Engineer: The target is a PqqA binding protein from Pseudomonadota: MGEPRRVAFDHSVPLSIAKYFRFQWEPAQNCHVLLYPEGMVKLPGSAGEIMKRVDGTKSLDSIVEALQSAFPEAPDLRADVVDFLEVAHGNGWIRPANAQ

The starting binder is this nanobody: EVQLVESGGGVVQPGGSLRLSCAASGFTFSDYGMSWVRQAPGKGPEWVSSIMPKRGFKYYADSVKGRFTISRDNSKNTLYLQMNSLRPEDTALYYCAREVFEDESDFDKSSQGTLVTVSS

Computed backbone of the complex, before any changes:
Amino acid sequence: MGEPRRVAFDHSVPLSIAKYFRFQWEPAQNCHVLLYPEGMVKLPGSAGEIMKRVDGTKSLDSIVEALQSAFPEAPDLRADVVDFLEVAHGNGWIRPANAQ
Amino acid sequence: EVQLVESGGGVVQPGGSLRLSCAASGFTFSDYGMSWVRQAPGKGPEWVSSIMPKRGFKYYADSVKGRFTISRDNSKNTLYLQMNSLRPEDTALYYCAREVFEDESDFDKSSQGTLVTVSS
Repeated sequence: MGEPRRVAFDHSVPLSIAKYFRFQWEPAQNCHVLLYPEGMVKLPGSAGEIMKRVDGTKSLDSIVEALQSAFPEAPDLRADVVDFLEVAHGNGWIRPANAQ
Repeated sequence: EVQLVESGGGVVQPGGSLRLSCAASGFTFSDYGMSWVRQAPGKGPEWVSSIMPKRGFKYYADSVKGRFTISRDNSKNTLYLQMNSLRPEDTALYYCAREVFEDESDFDKSSQGTLVTVSS
């Protein structure tokens, strides 16, 4: 079992879910998932809430702002959002809009 | 050798409180999100709450929001669930789970959970 791999990216550019994956709610798993031809990635709890906002229009910075509005009891959630999205980038689940 | 050991369950009256603990070993605890899941008698597993690895971004099922508080101490490799205003429908076996993004058909932990019984 390997440790999660985190790959940094520019926090100010819009993020989208990579076209290889289909993001949806999965009732049988009671969580959001990323579907791909060989299987699925489970996005439980806060991971699903972060990915709901990865829509091609929001940067990491904008996603943090949206989440802070939705979860005012968690005023310092940026570190967790950065951590998760860098894991997502390292796994190829998301793509920064101007990665070149 | 991922190991998760729950404790702190017991019998309480409605309106009471309990604090559950989950001692983790065999992995880098601070790199993983963690969840509490419960299973009431005769029912399937029900997700209760999750907490992210670093600053503790927390998320709750609607049924427990405002009553339960998840927390973690990364220096002690321990996950907690503070349960307040307990109701009979909170009666269940509670266990912790490491959040992995892969299919759970490959169960990679062994735990008994801790039983919470809420009755008058």

Where do they meet?

Analyst: The structures and binding effects here are all computed, not measured. Numbering runs sequentially along each chain, with no antibody scheme. Binder M52 and F57 occupy a largely hydrophobic patch around target I50, L67, F71, L77 and F84, while the backbone of binder residues 54 to 57 hydrogen-bonds to target D80. The binder's CDR1 loop lies by the target's N-terminus, and CDR3 reaches target P44 and W93.

Engineer: Take Y32R, K58R and R98Y together. Y32 rests on target P4, K58 grazes target S46, and R98 has no lasting contact.

Analyst: This mutant is expected to hurt binding. It has no reliable bound arrangement, and the replacements' separate effects are unknown.

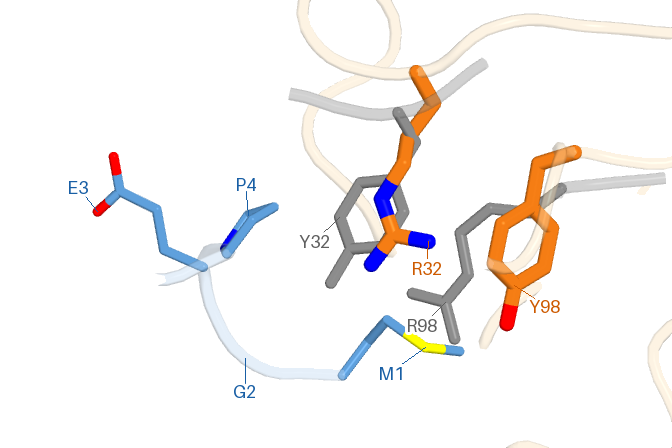
Y32R and R98Y near target M1 to P4, with old side chains gray, new ones orange and target residues blue. Dashes in these pictures mark polar contacts in a single prediction; a bond that most other predictions lack is treated as absent in the text.

Engineer: What about R98G alone, removing that noncontacting arginine?

Analyst: The predicted effect is negative, and the binder's placement becomes uncertain. Contacts don't explain it, though R98 may support the shape of CDR3.

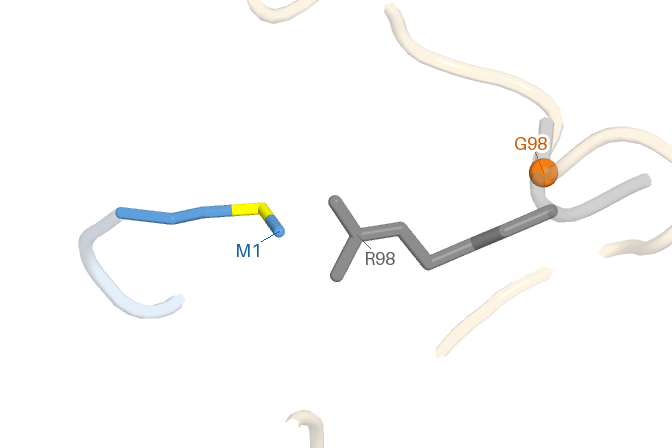
R98G with target M1.

Engineer: F57 sits against target S46, I50, L67, F71, L77 and D80. How does F57M fare?

Analyst: It is less likely to bind, by the model, and finds no convincing fit. Flexible methionine probably fills this patch less well than a flat ring.

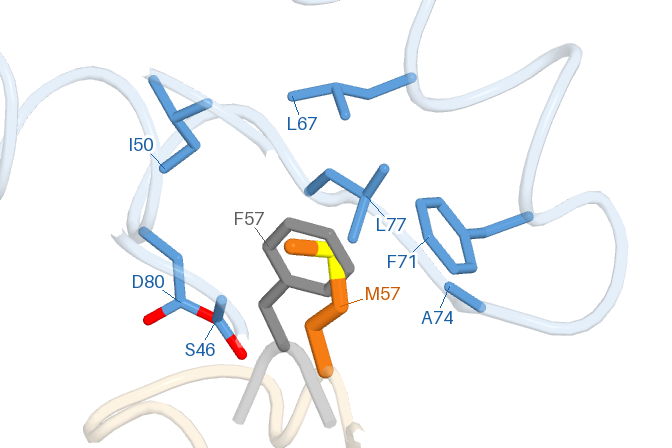
F57M among target I50, L67, F71 and L77.

Engineer: Consider F57W, F101G and F107W. F57 fills that patch, F101 touches target V41, L43, F84 and W93, and F107 has no stable partner.

Analyst: The modelled interface improves greatly, and this becomes the parent sequence, on which further mutants are built. W57 keeps the phenylalanine's contacts, G101 only brushes target V87 and N91, and W107 reaches target C31, K42 and P44. Binder W47 and K54 gain packing on target P44 and D80, respectively. Losing one ring may let CDR3 bring another to the surface, but no single replacement can take the credit.

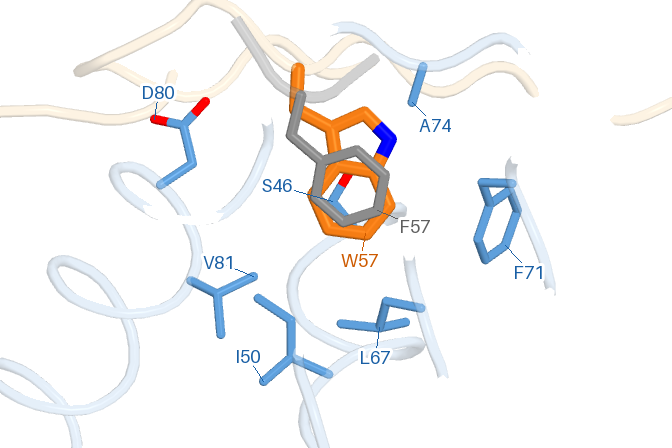
F57W among target S46, I50, L67, F71 and D80.

Engineer: And G26S, F27Y and D106Y? G26 and F27 have no regular target contact, and D106 skims target K42.

Analyst: The combination is predicted to be very damaging. S26 and Y27 stay unengaged, although Y106 packs against target P44, F84 and W93, and binder Y59 adds target S46. Those gains don't account for the loss.

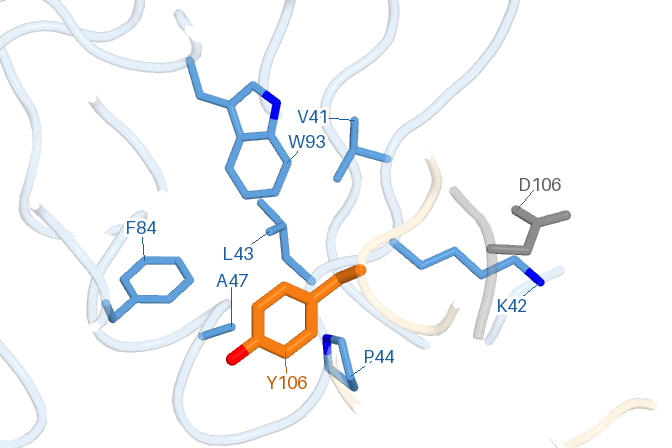
D106Y near target K42, P44, F84 and W93, with the old binder laid onto the new pose.

Engineer: E99 leans on target P44. What does E99V do?

Analyst: It is expected to hurt badly, leaving no dependable complex. A short, branched side chain may lose that contact or distort CDR3.

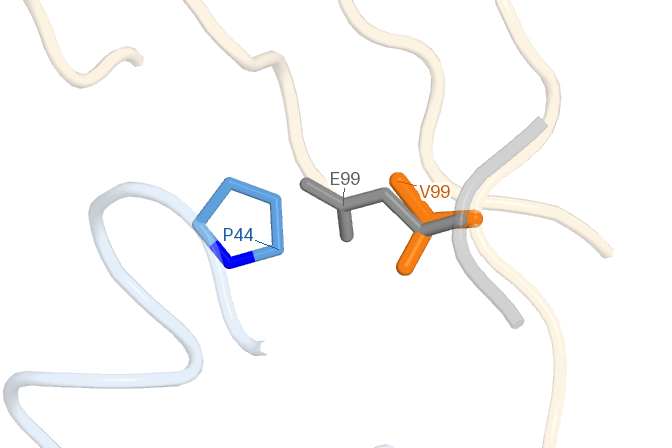
E99V beside target P44, with the mutant laid onto the earlier pose.

Engineer: S35 only just reaches target P44. What about S35F?

Analyst: The modelled interface deteriorates. F35 packs against P44 and binder S50 hydrogen-bonds to target S46, but binder E99 loses P44 and binder W107 loses target C31. The ring seems to displace useful neighbors.

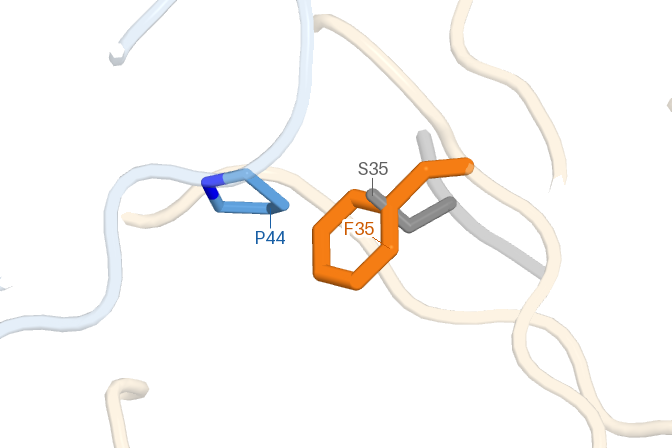
S35F beside target P44.

Engineer: Now D31L, Y59W and G101I. D31 lies by target E3 and P4, with a backbone hydrogen bond to R6. Y59 touches target G45, E49 and F71 and hydrogen-bonds to E49. G101 brushes target V87 and N91.

Analyst: The predicted effect is negative. L31 packs against target E3 and P4 without the R6 bond, and W59 adds target S46 but loses the E49 bond. I101 meets target V87 and W93, with a backbone hydrogen bond to N91. Lost bonds or added bulk may outweigh these gains.

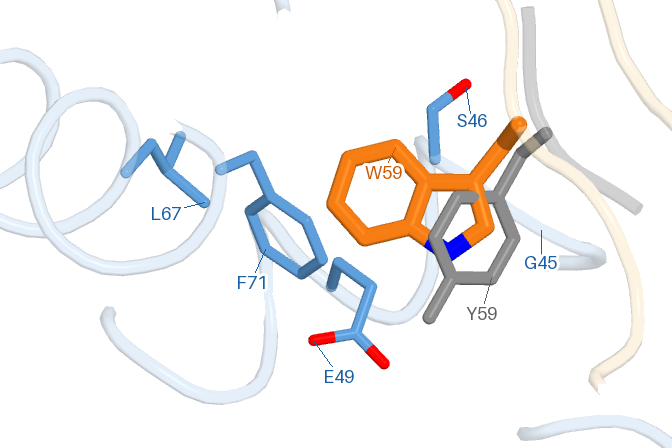
Y59W near target G45, S46, E49 and F71.

Engineer: What if that tyrosine, bonded to target E49, is the only change, as Y59Q?

Analyst: That is predicted to be highly advantageous and gives the new parent sequence. Q59 touches target G45, S46 and F71 and leaves E49. The hydrogen bond appears dispensable, and a slimmer polar side chain may fit more easily.

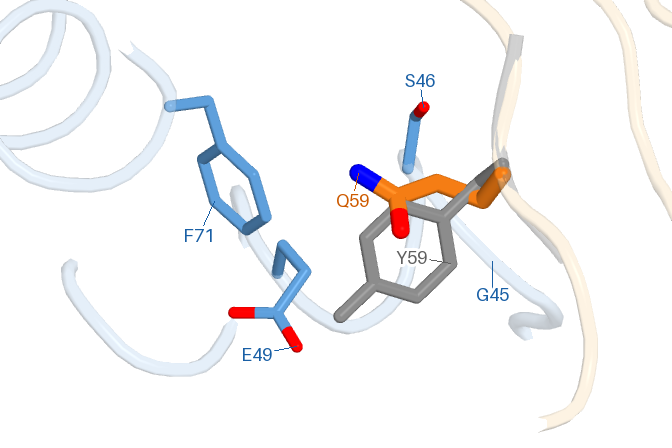
Y59Q near target G45, S46, E49 and F71.

Engineer: W57 covers the patch around target I50, L67 and F71. How about W57L?

Analyst: Binding is far less likely, by the model, with no clear docking position. Leucine is hydrophobic but presumably too small to span the patch.

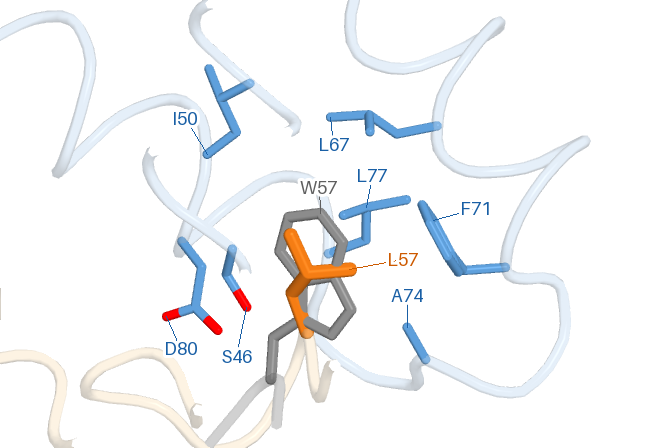
W57L among target I50, L67, F71 and L77.

Engineer: T28 rests against target E3. What happens with T28S?

Analyst: It is predicted to be tolerated, without benefit, so the parent sequence stays. S28 keeps E3 and forms a backbone-to-backbone hydrogen bond with target G2. Binder D31 gains a salt bridge to target R6, and binder Y32 reaches E3. Such contacts near a chain end may be worth little.

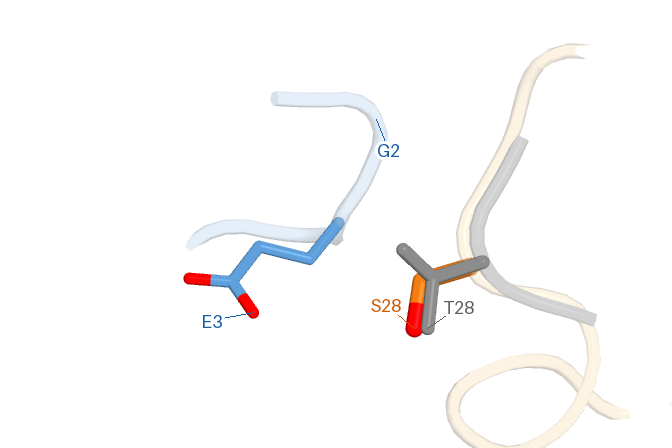
T28S beside target G2 and E3.

Engineer: And T28N, at the same contact with target E3?

Analyst: The predicted effect is neutral, and T28 stays. N28 hardly reaches E3, suggesting that this packing matters little.

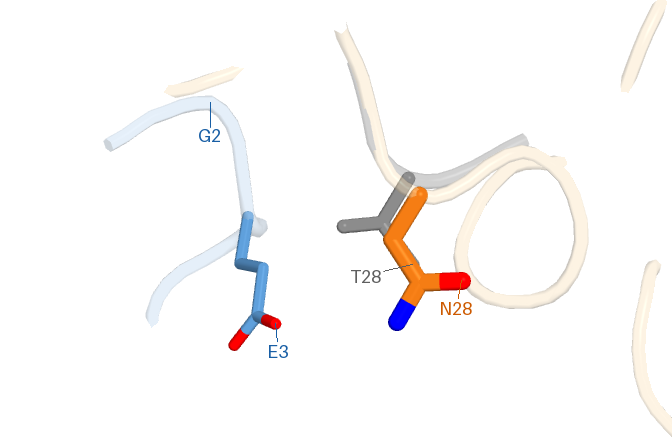
T28N beside target G2 and E3.

Engineer: Take T28I, M52D and E102W. T28 touches target E3, M52 contacts target S46, A47, I50, D80 and F84, and E102 grazes target V41, N91 and W93.

Analyst: Together they are expected to hurt severely, and no trustworthy complex emerges. A plausible cause is M52D, which puts a negative charge in a hydrophobic patch beside target D80, but its effect is not isolated.

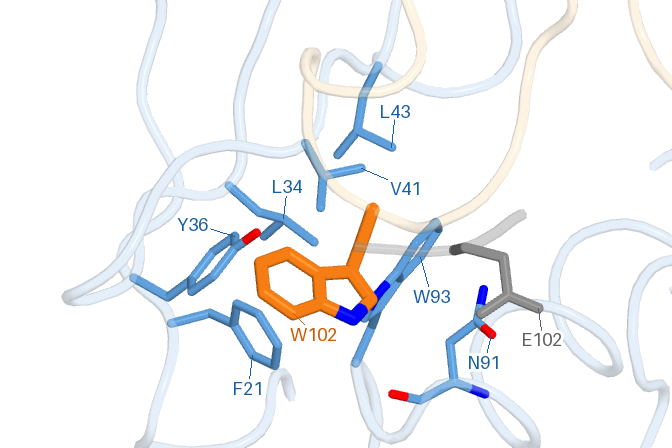
E102W near target V41, N91 and W93, with the mutant laid onto the earlier pose.

Engineer: Y32 sits on target P4. What does Y32W change?

Analyst: The mutant is about as likely to bind, by the model, and is not kept. W32 spreads across target G2, E3 and P4 and hydrogen-bonds to the G2 backbone. This terminus may be too mobile to reward extra coverage.

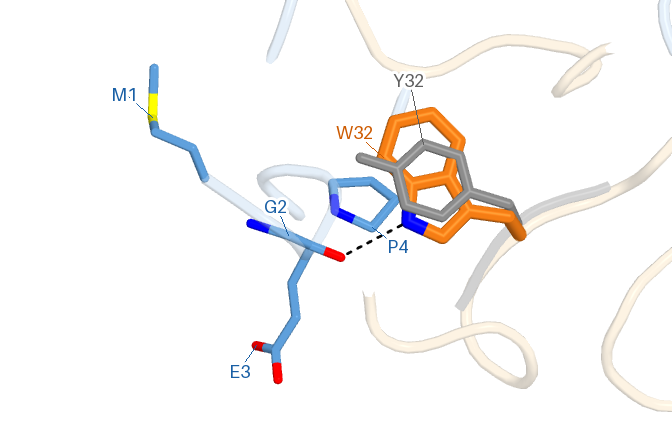
Y32W beside target M1 to P4.

Engineer: Q59 contacts target G45, S46 and F71. How does Q59F do?

Analyst: The modelled interface deteriorates sharply. F59 keeps those partners and adds target E49, while binder W47 loses its packing against target N30. A nonpolar ring probably sits poorly against the charged E49.

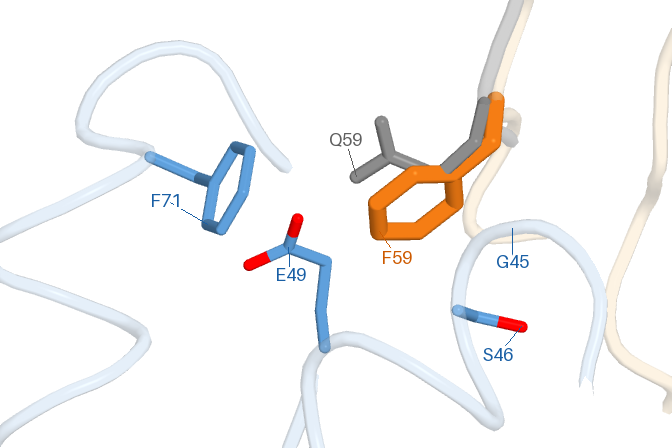
Q59F near target G45, S46, E49 and F71.

Engineer: And Q59R, starting from those same glutamine contacts?

Analyst: Arginine is predicted to be tolerated but no better, so Q59 remains. R59 keeps the contacts and adds a salt bridge to target E49. Being flexible and polar seems to matter more here than pairing charges.

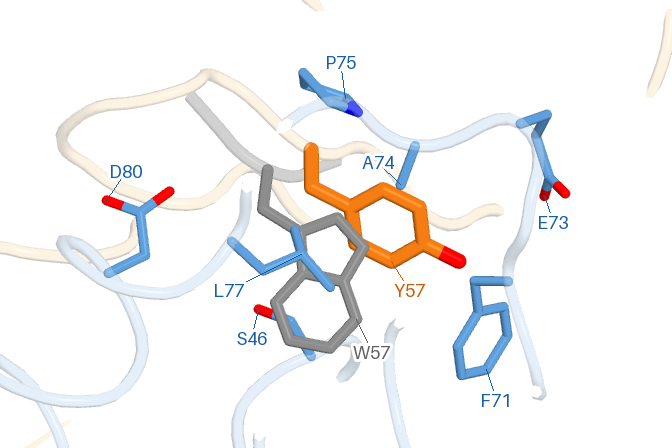
W57Y among target S46, F71, A74, L77 and D80.

Engineer: Between Q59F and Q59R comes W57Y, on the same parent sequence. W57 lies against target S46, I50, L67, F71, L77 and D80. How does it compare?

Analyst: The predicted effect is strongly negative, with no settled binding mode. Since phenylalanine and tryptophan both fit, tyrosine's hydroxyl may be costly to bury. Neither W57Y nor Q59R is carried forward.

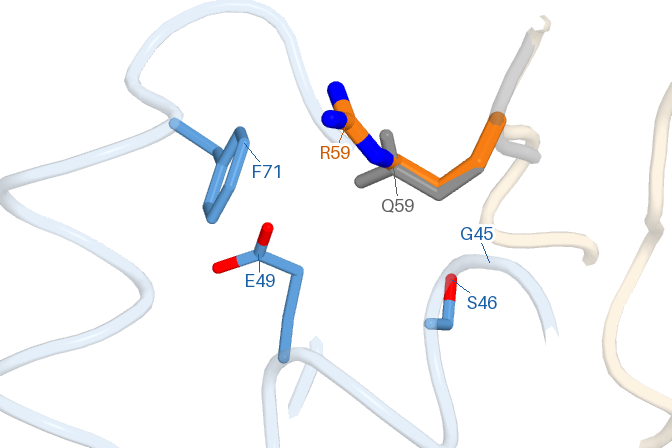
Q59R near target G45, S46, E49 and F71.

Engineer: D31 sits near the like-charged target E3, touches P4 and has a backbone hydrogen bond to R6. What about D31A?

Analyst: It is expected to help, and joins the parent sequence. A31 packs against E3 and keeps the R6 bond. Binder T28 gains a hydrogen bond to the target G2 backbone, binder Y32 reaches E3, and binder V100 meets target V87. Relief of charge repulsion is the likely reason.

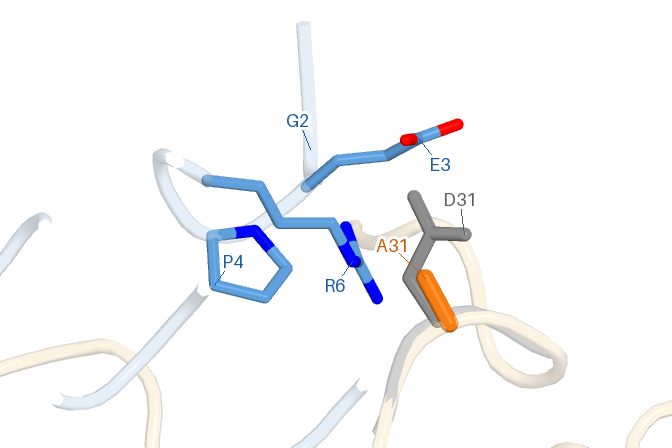
D31A near target G2, E3, P4 and R6.

Engineer: Which design comes out best overall?

Analyst: The one carrying D31A, F57W, Y59Q, F101G and F107W, which has a confidently modelled interface and is predicted to bind far better than the start: EVQLVESGGGVVQPGGSLRLSCAASGFTFSAYGMSWVRQAPGKGPEWVSSIMPKRGWKQYADSVKGRFTISRDNSKNTLYLQMNSLRPEDTALYYCAREVGEDESDWDKSSQGTLVTVSS

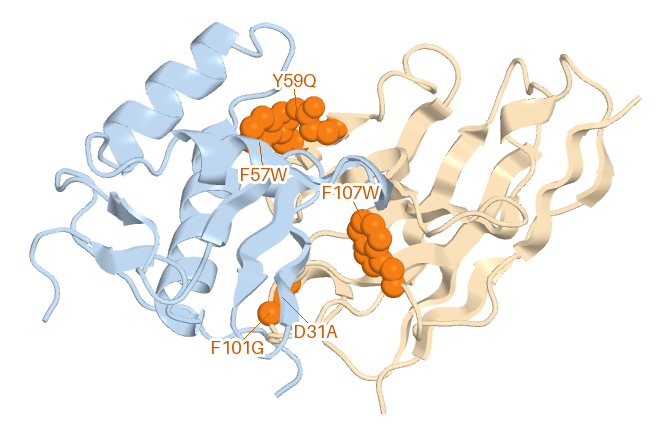
The final complex, with the target pale blue, the binder pale orange and side chains that differ from the start as orange spheres.

Engineer: So what does this target want from a binder?

Analyst: The predictions favor a large, mostly nonpolar aromatic at binder position 57, with M52 beside it in the hydrophobic patch and the backbone of residues 54 to 57 bonded to target D80. They favor flexible, polar glutamine or arginine at binder position 59, and small, neutral alanine at 31. Around target P44, the preferred design uses binder W47, E99 and W107, although W107 and G101 are supported only as a set with W57.

The predictions argue against methionine, leucine or tyrosine at binder position 57, rings at 59 or 35, and the replacements R98G and E99V. An acid at 52 is suspect too. Extra contacts from binder positions 28 and 32 to the target's N-terminus bring little predicted benefit on their own.